The target is a DUF6950 domain-containing protein: MDDLSTFLKAAAGRPFSWAGDGADCLSWLGEWVAVRHGVNPAAQFRSRYATQIAAYRIIAEHGSREALIGAAVAPLGIRRTNAASRGDIALVDAPEGELGAIVTGDFTACIGPGGLRFRRVPILAAWRV

The starting design is a 63-residue minibinder: MSERLKNLLDDAQDASDFLEINGYAGLLPSKEEFREALKNAKSEEEAERVVSAYLDRLVEFFD

Predicted starting complex, target first:
């Protein structure tokens, strides 16, 4: 069983928090990056409740979630890829909006209001983890 | 094995494991029927269709 399957099993059964209006999925992506790189790039943005409101402001300061993720992971040497593969992080265009996701194969694993889901949705941007 | 078939198999395994951990084991499509259909596939393209159909049934639980 590979590291991603182990990570996804650990995520199974975790309750989706009400604060998951985008901030929770980005934080979850940071946890996955930390598994492979030893450092959680989202940790610099965490605080208690103010982080969720501040997350929207931080996104606005970078112009997009794509720009924010790119800036956050760049110090780790993580670069954009046009050929997403298993284990890469991505932004996807889901029915509930732009979500962070992990590429699992032809599908992505993403956290939305209903919790963790395996979905075939368009990838807007991907980074090689 | 093609990269597409490998991806579909990885997805099916991960989705199935998630659903079993969350208490859906008795509601899932038959693994025995799936494995038999996969063993009987006569081409890689047929194998991809078998795995894709199984995975489509699994992901209905995620809506």
């Amino acid at each position: 069983m590979d590291d991603l399957s182990t990570f996804l099993k650990a995520a199974a059964g975790r309750p989706f928090s009400w604060a998951g209006d985008g901030a929770d999925c980005l934080s979850w992506l940071g946890e996955w990056v930390a598994v492979r790189h030893g450092v959680n790039p989202a940790a610099q943005f965490r605080s208690r409740y103010a982080t969720q409101i501040a997350a929207y402001r931080i996104i606005a300061e970078h112009g997009s979630r794509e720009a924010l993720i790119g800036a956050a992971v760049a110090p780790l040497g993580i670069r954009r890829t046009n050929a997403a593969s298993r284990g890469d992080i991505a932004l996807v265009d889901a029915p509930e909006g732009e979500l962070g996701a992990i590429v699992t194969g032809d599908f992505t694993a993403c956290i939305g209001p209903g919790g963790l889901r395996f979905r075939r949705v368009p990838i807007l941007a991907a980074w090689r983890v | 094995m093609s990269e597409r078939l490998k991806n579909l198999l990885d997805d099916a395994q991960d989705a199935s494991d998630f659903l079993e951990i969350n208490g859906y084991a008795g509601l899932l499509p038959s693994k025995e029927e799936f494995r038999e259909a996969l063993k009987n596939a006569k081409s890689e393209e047929e194998a991809e269709r078998v795995v894709s159909a199984y995975l489509d049934r699994l992901v209905e639980f995620f809506d």

All structures and effects on binding described here come from computational prediction, not from laboratory measurement.

In the starting design, which is the initial working design, binder N22 on helix 1 grazes target A12 and G13. Binder F62 on helix 3 rests on target R117 and F118, and its backbone hydrogen-bonds to R117. How does predicted affinity change with N22Y/F62E?

It falls, and the mutant is set aside. No reliable binding position emerges, so there are no new contacts to interpret. Losing the aromatic ring at position 62 may contribute, but this mutant cannot separate the two replacements.

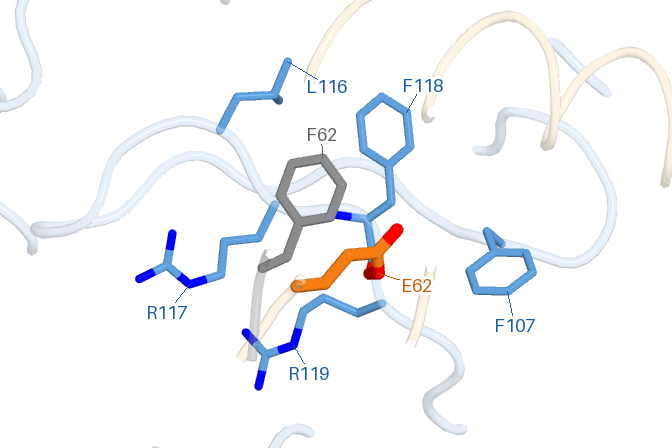
F62E is shown near target F107, L116, R117, F118 and R119, with the old side chain gray, the new one orange and the target's residues blue. Throughout, dashed lines are the polar contacts of just the one model drawn; the description keeps to bonds found in a majority of the models.

Binder N7, on helix 1, lies against G105 in a target loop. Does N7D gain or lose affinity compared with the working design?

It loses predicted affinity, so N7 stays. The mutant's placement is uncertain, but an added negative charge may be unwelcome near target D106.

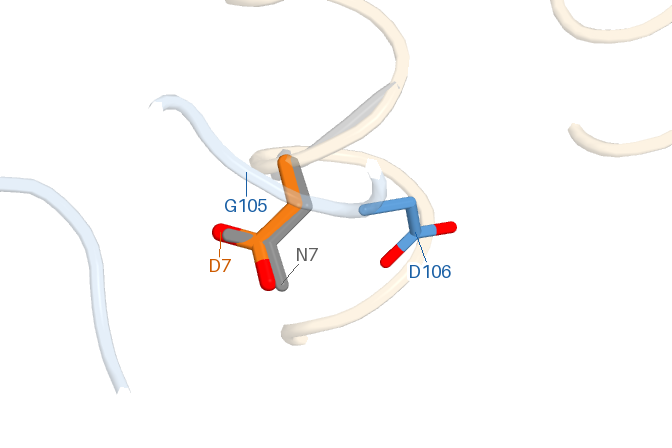
N7D is overlaid on the earlier design's pose, beside target G105 and D106.

Binder N7 touches target G105, while D63, at the binder's tail, only brushes target R117. With N7S/D63H, would the binder hold the target more firmly?

No, less firmly by prediction, and neither replacement is kept. The complex cannot be modelled with confidence. Serine may be too short to preserve the asparagine's contact, or removing an acid near target R117 may carry a cost.

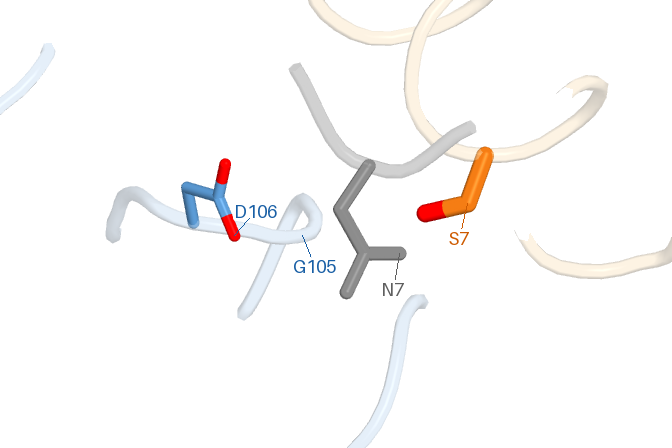
N7S is shown with target G105 and D106.

N7R/L55F changes both the binder's contact with target G105 and a helix 3 leucine that leans on target F107. Is it true that this mutant binds more poorly than the working design?

Yes, it is predicted to, and it is dropped. It has no dependable pose. Both new side chains are larger and could crowd this stretch of the target, though neither is tested alone.

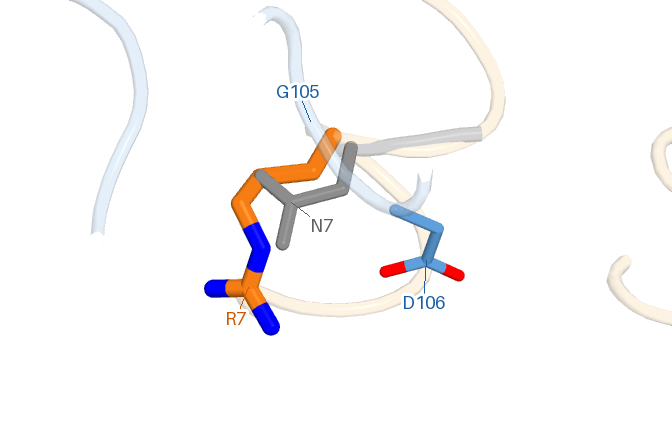
N7R is superimposed on the earlier design's pose, near target G105 and D106.

Binder D10 sits within helix 1, against target R86. Does D10P send predicted binding up or down, or leave it flat?

Down, so the working design is unchanged. The new contacts are uncertain. Proline lacks the backbone hydrogen needed for a helical hydrogen bond and probably distorts helix 1.

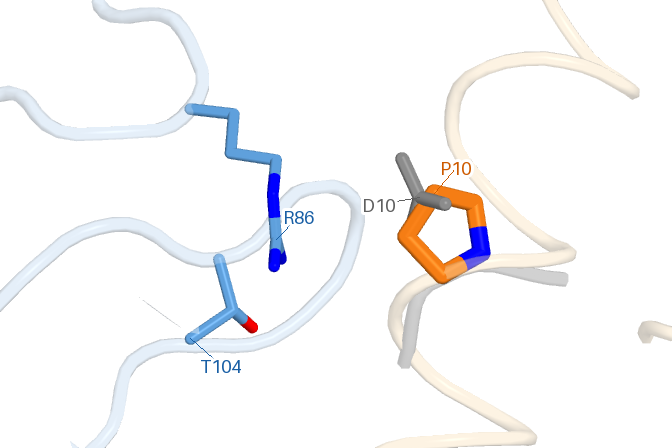
D10P appears with target R86 and T104.

Binder D14, on helix 1, hydrogen-bonds to target S5, forms a salt bridge with target R86 and touches target L8 and F118. Were the binder to carry D14P, how would it fare?

It is expected to fare worse, and D14 is retained. No convincing bound arrangement appears. Proline removes the carboxylate that makes both polar interactions and may also bend the helix.

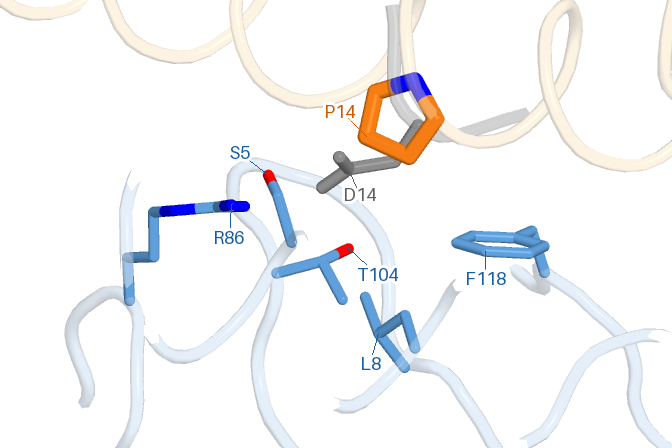
D14P is laid over the earlier design's pose, among target S5, L8, R86, T104 and F118.

Binder D11, on helix 1, nestles against target T104, G105 and F107, hydrogen-bonding to T104 and to the backbone of G105, D106 and F107. Binder N22 skims target A12 and G13. What happens to predicted affinity with D11G/N22H?

It falls, and the pair is discarded. The binder cannot be placed reliably. Glycine has no side chain to engage the target loop and tends to loosen helices, making it the likelier cause, although histidine may contribute.

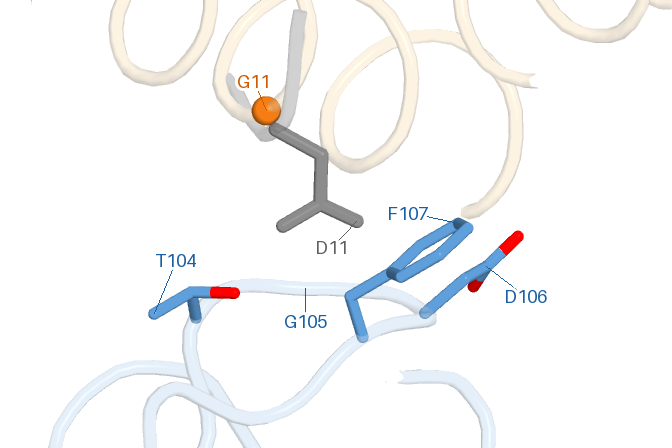
D11G is overlaid on the earlier design's pose, with target T104, G105, D106 and F107.

D11E/D14Y alters two binder acids, the first bonded to the target's T104 to F107 loop and the second to target S5 and R86. Is affinity gained or lost?

Predicted affinity is lost, and both aspartates stay. There is no trustworthy pose to inspect. Glutamate keeps its predecessor's charge, whereas tyrosine adds bulk and cannot form the salt bridge, so suspicion leans toward D14Y without proof.

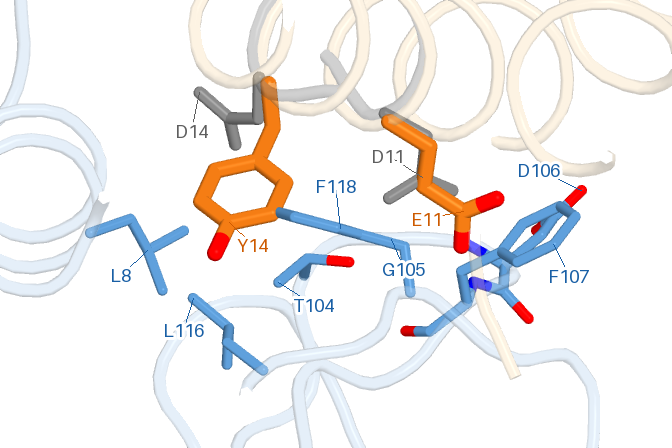
D11E/D14Y is set on the earlier design's pose, with target L8, T104, G105, D106, F107, L116 and F118.

Binder F62 lies against target R117 and F118. With F62E alone, would the binder grip the target more firmly?

No, the computed grip is weaker, and F62 remains. The binding position is again unresolved. This replacement is harmful without N22Y, plausibly because a charged side chain is a poor substitute for a ring covering the target's strand.

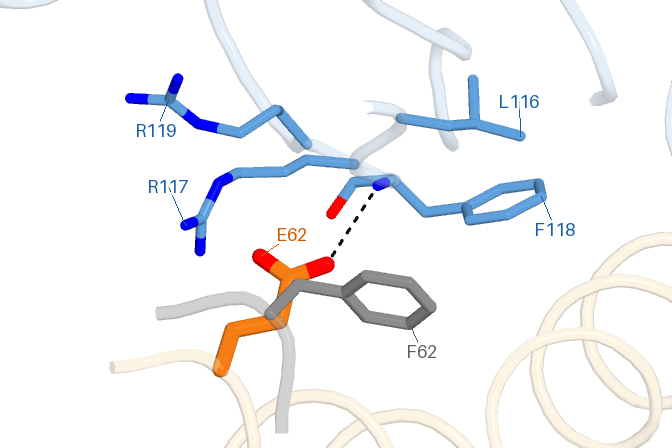
F62E is shown beside target L116, R117, F118 and R119.

Binder F18, on helix 1, meets a hydrophobic patch formed by target A12, L116 and F118. Is it true that F18V binds more poorly than the working design?

No, it is predicted to bind far more strongly, and it becomes the working design. Valine touches the same target residues. Elsewhere, binder L8 loses contact with target D106, and binder D17 loses its salt bridge to target K9. Binder D11 gives up its bond to the target F107 backbone and lies near the like charge of target D106. These contacts do not explain the large gain; perhaps the smaller side chain lets the helix seat more comfortably.

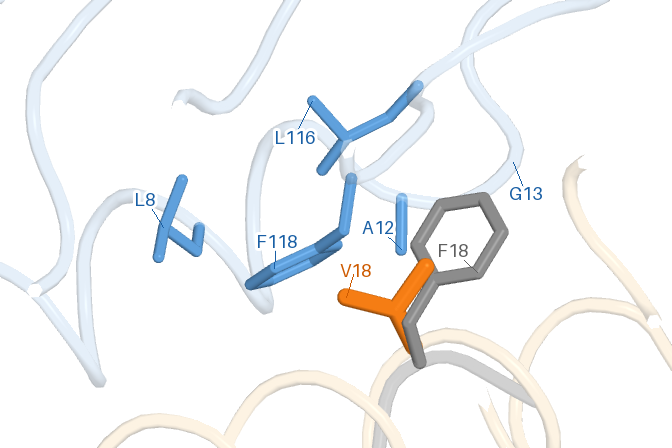
F18V is shown among target L8, A12, G13, L116 and F118.

Binder D11 now hydrogen-bonds to target T104 and the backbone of target D106, while binder L55 rests on target F107. Is predicted binding up, down or flat with D11N/L55F?

Sharply down, and the mutant is rejected. The binder adopts a different pose, with its N11 bonded to the backbone of target G13 and its F55 against target A12, L116 and F118. A weakened anchor at the loop and a new ring suited to the hydrophobic patch may together encourage the shift.

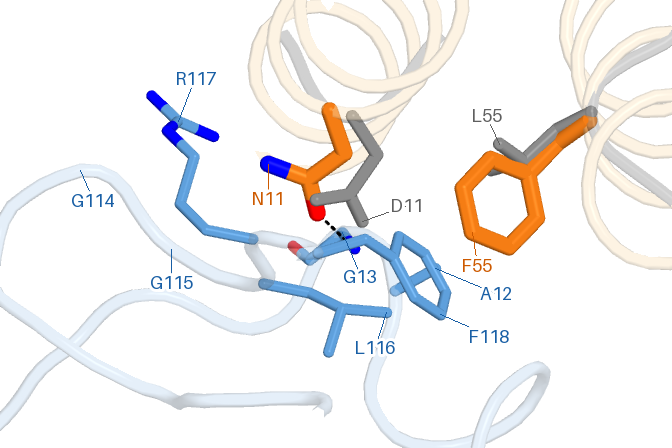
D11N/L55F is shown with the old binder laid onto the new pose, near target A12, G13, G114, G115, L116, R117 and F118.

Binder D10 forms a salt bridge with target R86 but also sits near the acidic target D2, and binder D11 bonds to the target loop at T104 and D106. How would a binder carrying D10S/D11L fare against the working design?

Far worse, according to the prediction, so it is not adopted. No pose is well supported. Leucine's side chain cannot make the loop hydrogen bonds, a likely cost that cannot be separated here from the effect of serine.

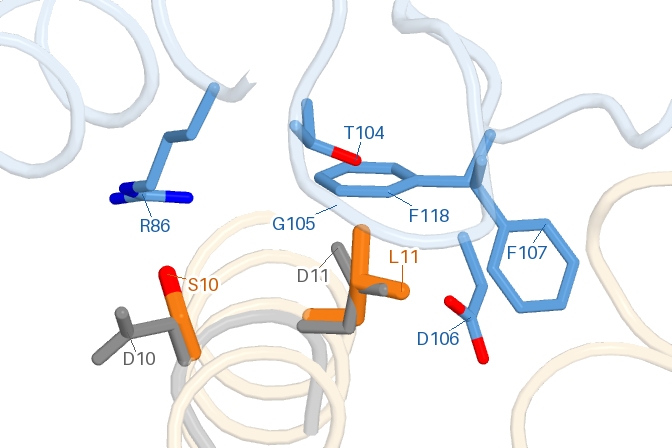
D10S/D11L is placed on the earlier design's pose, with target R86, T104, G105, D106, F107 and F118.

Binder D11 and L55 both meet the same target loop, the former at T104 and D106 and the latter at F107. How does predicted affinity respond to D11I/L55T?

It falls steeply, and the working design stands. The mutant's contacts cannot be assigned with confidence. Isoleucine would leave the loop's polar groups without a partner, and threonine may offer target F107 a less suitable surface.

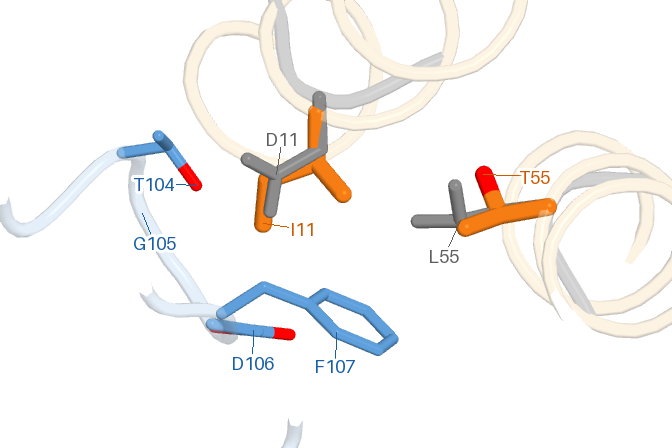
D11I/L55T is overlaid on the earlier design's pose, beside target T104, G105, D106 and F107.

Binder D10 pairs with target R86 close to target D2, and binder A15, on helix 1, touches target F118. Does D10N/A15M gain or lose affinity?

It gains predicted affinity, and both replacements join F18V in the working design. Binder N10 still touches target R86, shedding both the salt bridge and the like-charge contact with target D2. Binder M15 reaches target F107 as well as F118, and binder D11 regains its bond to the target F107 backbone while packing less against target T104. Better hydrophobic filling, reduced repulsion or both could account for the gain.

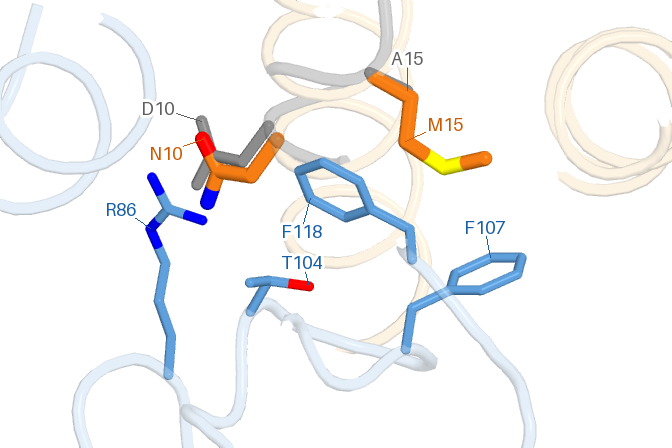
D10N/A15M appears with target R86, T104, F107 and F118.

Binder D11 now bonds to target T104 and the backbone of target D106 and F107, while lying near the charge of D106. Binder L55 still leans on target F107. Would D11E/L55A hold the target more firmly?

Yes, the modelled hold is firmer, and both replacements are carried forward. Binder E11 keeps those bonds, adds one to the target G105 backbone and avoids the close like charge, while binder A55 still touches target F107. Binder N7 shifts from target G105 to R86, and binder L8 again meets target D106.

The longer acid may fit the loop better, with alanine perhaps making room, but neither is isolated. The result also suggests that the loss with D11E/D14Y reflects the tyrosine or the earlier sequence background.

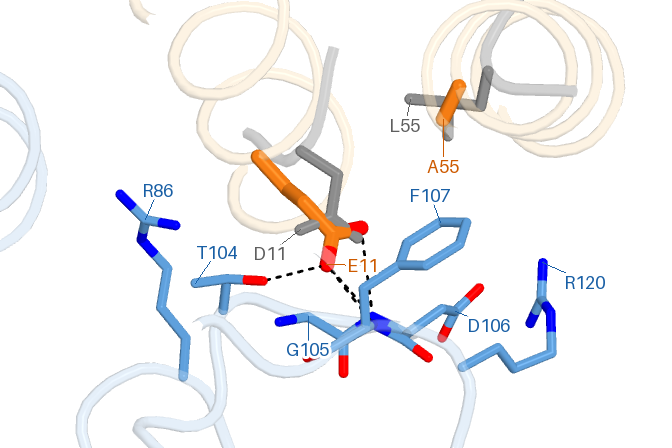
D11E/L55A is shown with target R86, T104, G105, D106, F107 and R120.

Binder D14 bonds to target S5, pairs with target R86 and contacts target L8 and F118. Is it true that D14E weakens binding?

No, predicted binding is comparable, and the working design keeps D14. Glutamate preserves these interactions. Binder V59 gains contact with target F118 and binder D17 loses contact with target K9, while binder E14 and E11 lie near target acids D2 and D106, respectively. Either acid seems able to serve here, with the small changes perhaps cancelling.

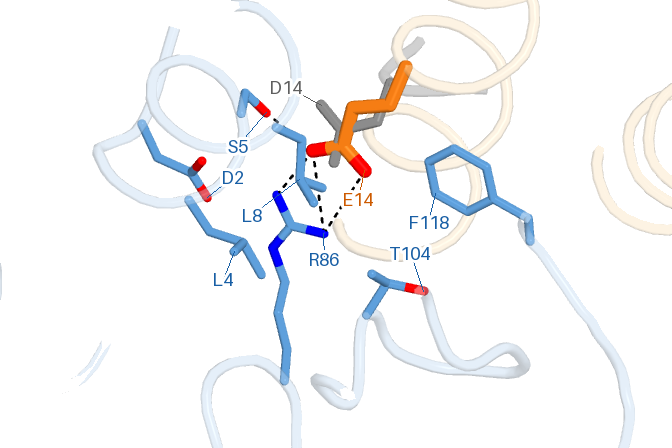
D14E is shown among target D2, L4, S5, L8, R86, T104 and F118.

Binder I21, on helix 1, rests on target A12, and binder A55 on target F107. Does I21L/A55E move predicted binding up or down, or is it flat?

Flat, so neither replacement is taken up. Binder L21 only grazes target K9 and A12. Binder E55 maintains contact with target F107 but approaches the negative target D106. A restored salt bridge between binder D17 and target K9 may offset these costs, or both positions may simply be tolerant.

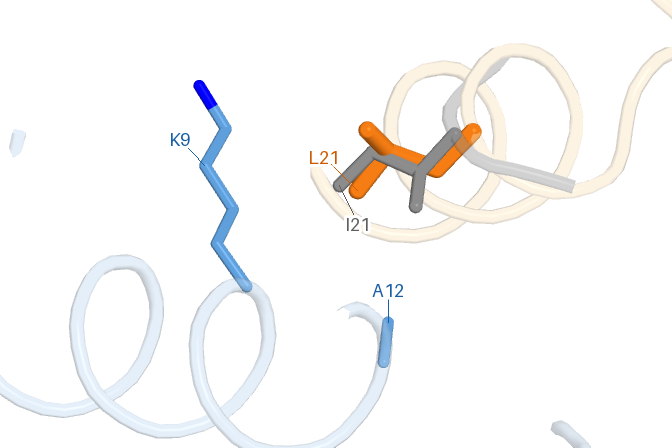
I21L is shown beside target K9 and A12.

Binder L8, on helix 1, lies against target D106, and binder E11 hydrogen-bonds along the target's T104 to F107 loop. Were the binder to carry L8F/E11V, how would it fare?

It is expected to fare far worse, and the pair is left out. No credible pose is found. Valine cannot reproduce glutamate's hydrogen bonds, in keeping with the other nonpolar replacements at position 11, though the bulkier ring at position 8 may also interfere.

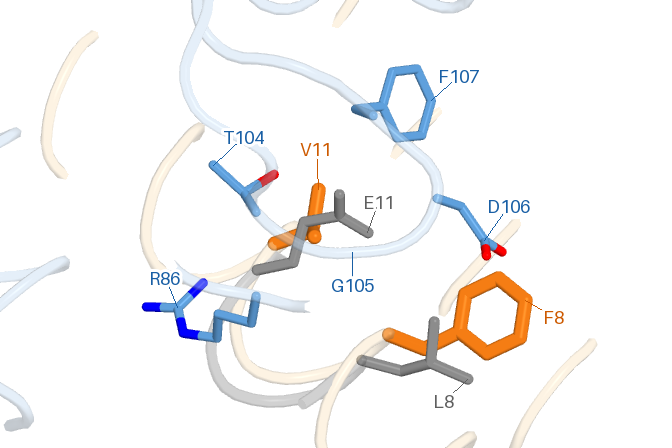
L8F/E11V is superimposed on the earlier design's pose, with target R86, T104, G105, D106 and F107.

Binder R4, near the start of helix 1, forms a salt bridge with target D106. What change in predicted affinity follows R4N?

It holds about steady, and R4 stays. Binder N4 makes no consistent target contact, and binder E11 now sits close to the charge of target D106. The salt bridge apparently adds little, as is common for ion pairs exposed to water.

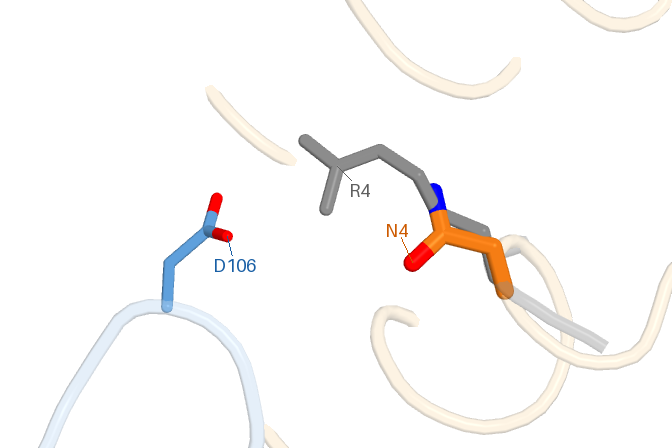
R4N is shown with target D106.

The best design overall carries D10N/D11E/A15M/F18V/L55A. It is predicted to bind far better than the starting design, and its interface is modelled with confidence.

Its sequence is: MSERLKNLLNEAQDMSDVLEINGYAGLLPSKEEFREALKNAKSEEEAERVVSAYADRLVEFFD

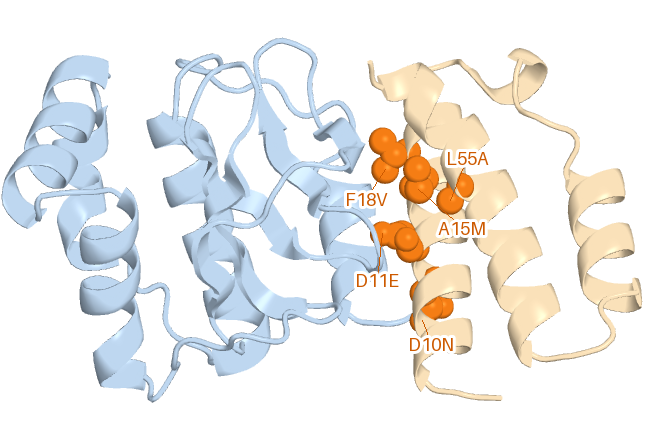
The whole final complex is shown with the target pale blue, the binder pale orange and the side chains that differ from the start as orange spheres.

For this target, the predictions favor a binder whose first helix presents two acidic anchors beside a hydrophobic strip. Binder position 11 suits a carboxylate that hydrogen-bonds to target T104 and the backbone of G105 to F107, with glutamate in the best design. Every mutant lacking that acid fares worse, although each also carries a second replacement. Binder position 14 accepts aspartate or glutamate to link target S5 and R86.

Along the hydrophobic strip, the clearest predicted preference is for compact valine over phenylalanine at binder position 18, facing target A12, L116 and F118. Methionine at binder position 15, spanning target F107 and F118, is favored in combination with neutral asparagine at position 10. On helix 3, binder A55 and V59 cover target F107, binder D56 pairs with target R120, and the binder's F62 ring is worth keeping against target R117 and F118. Binder positions 4, 21 and 55 appear to allow some variation.

The predictions argue against proline within helix 1, uncharged replacements for either acidic anchor, glutamate at binder position 62, and aspartate at binder position 7 near target D106.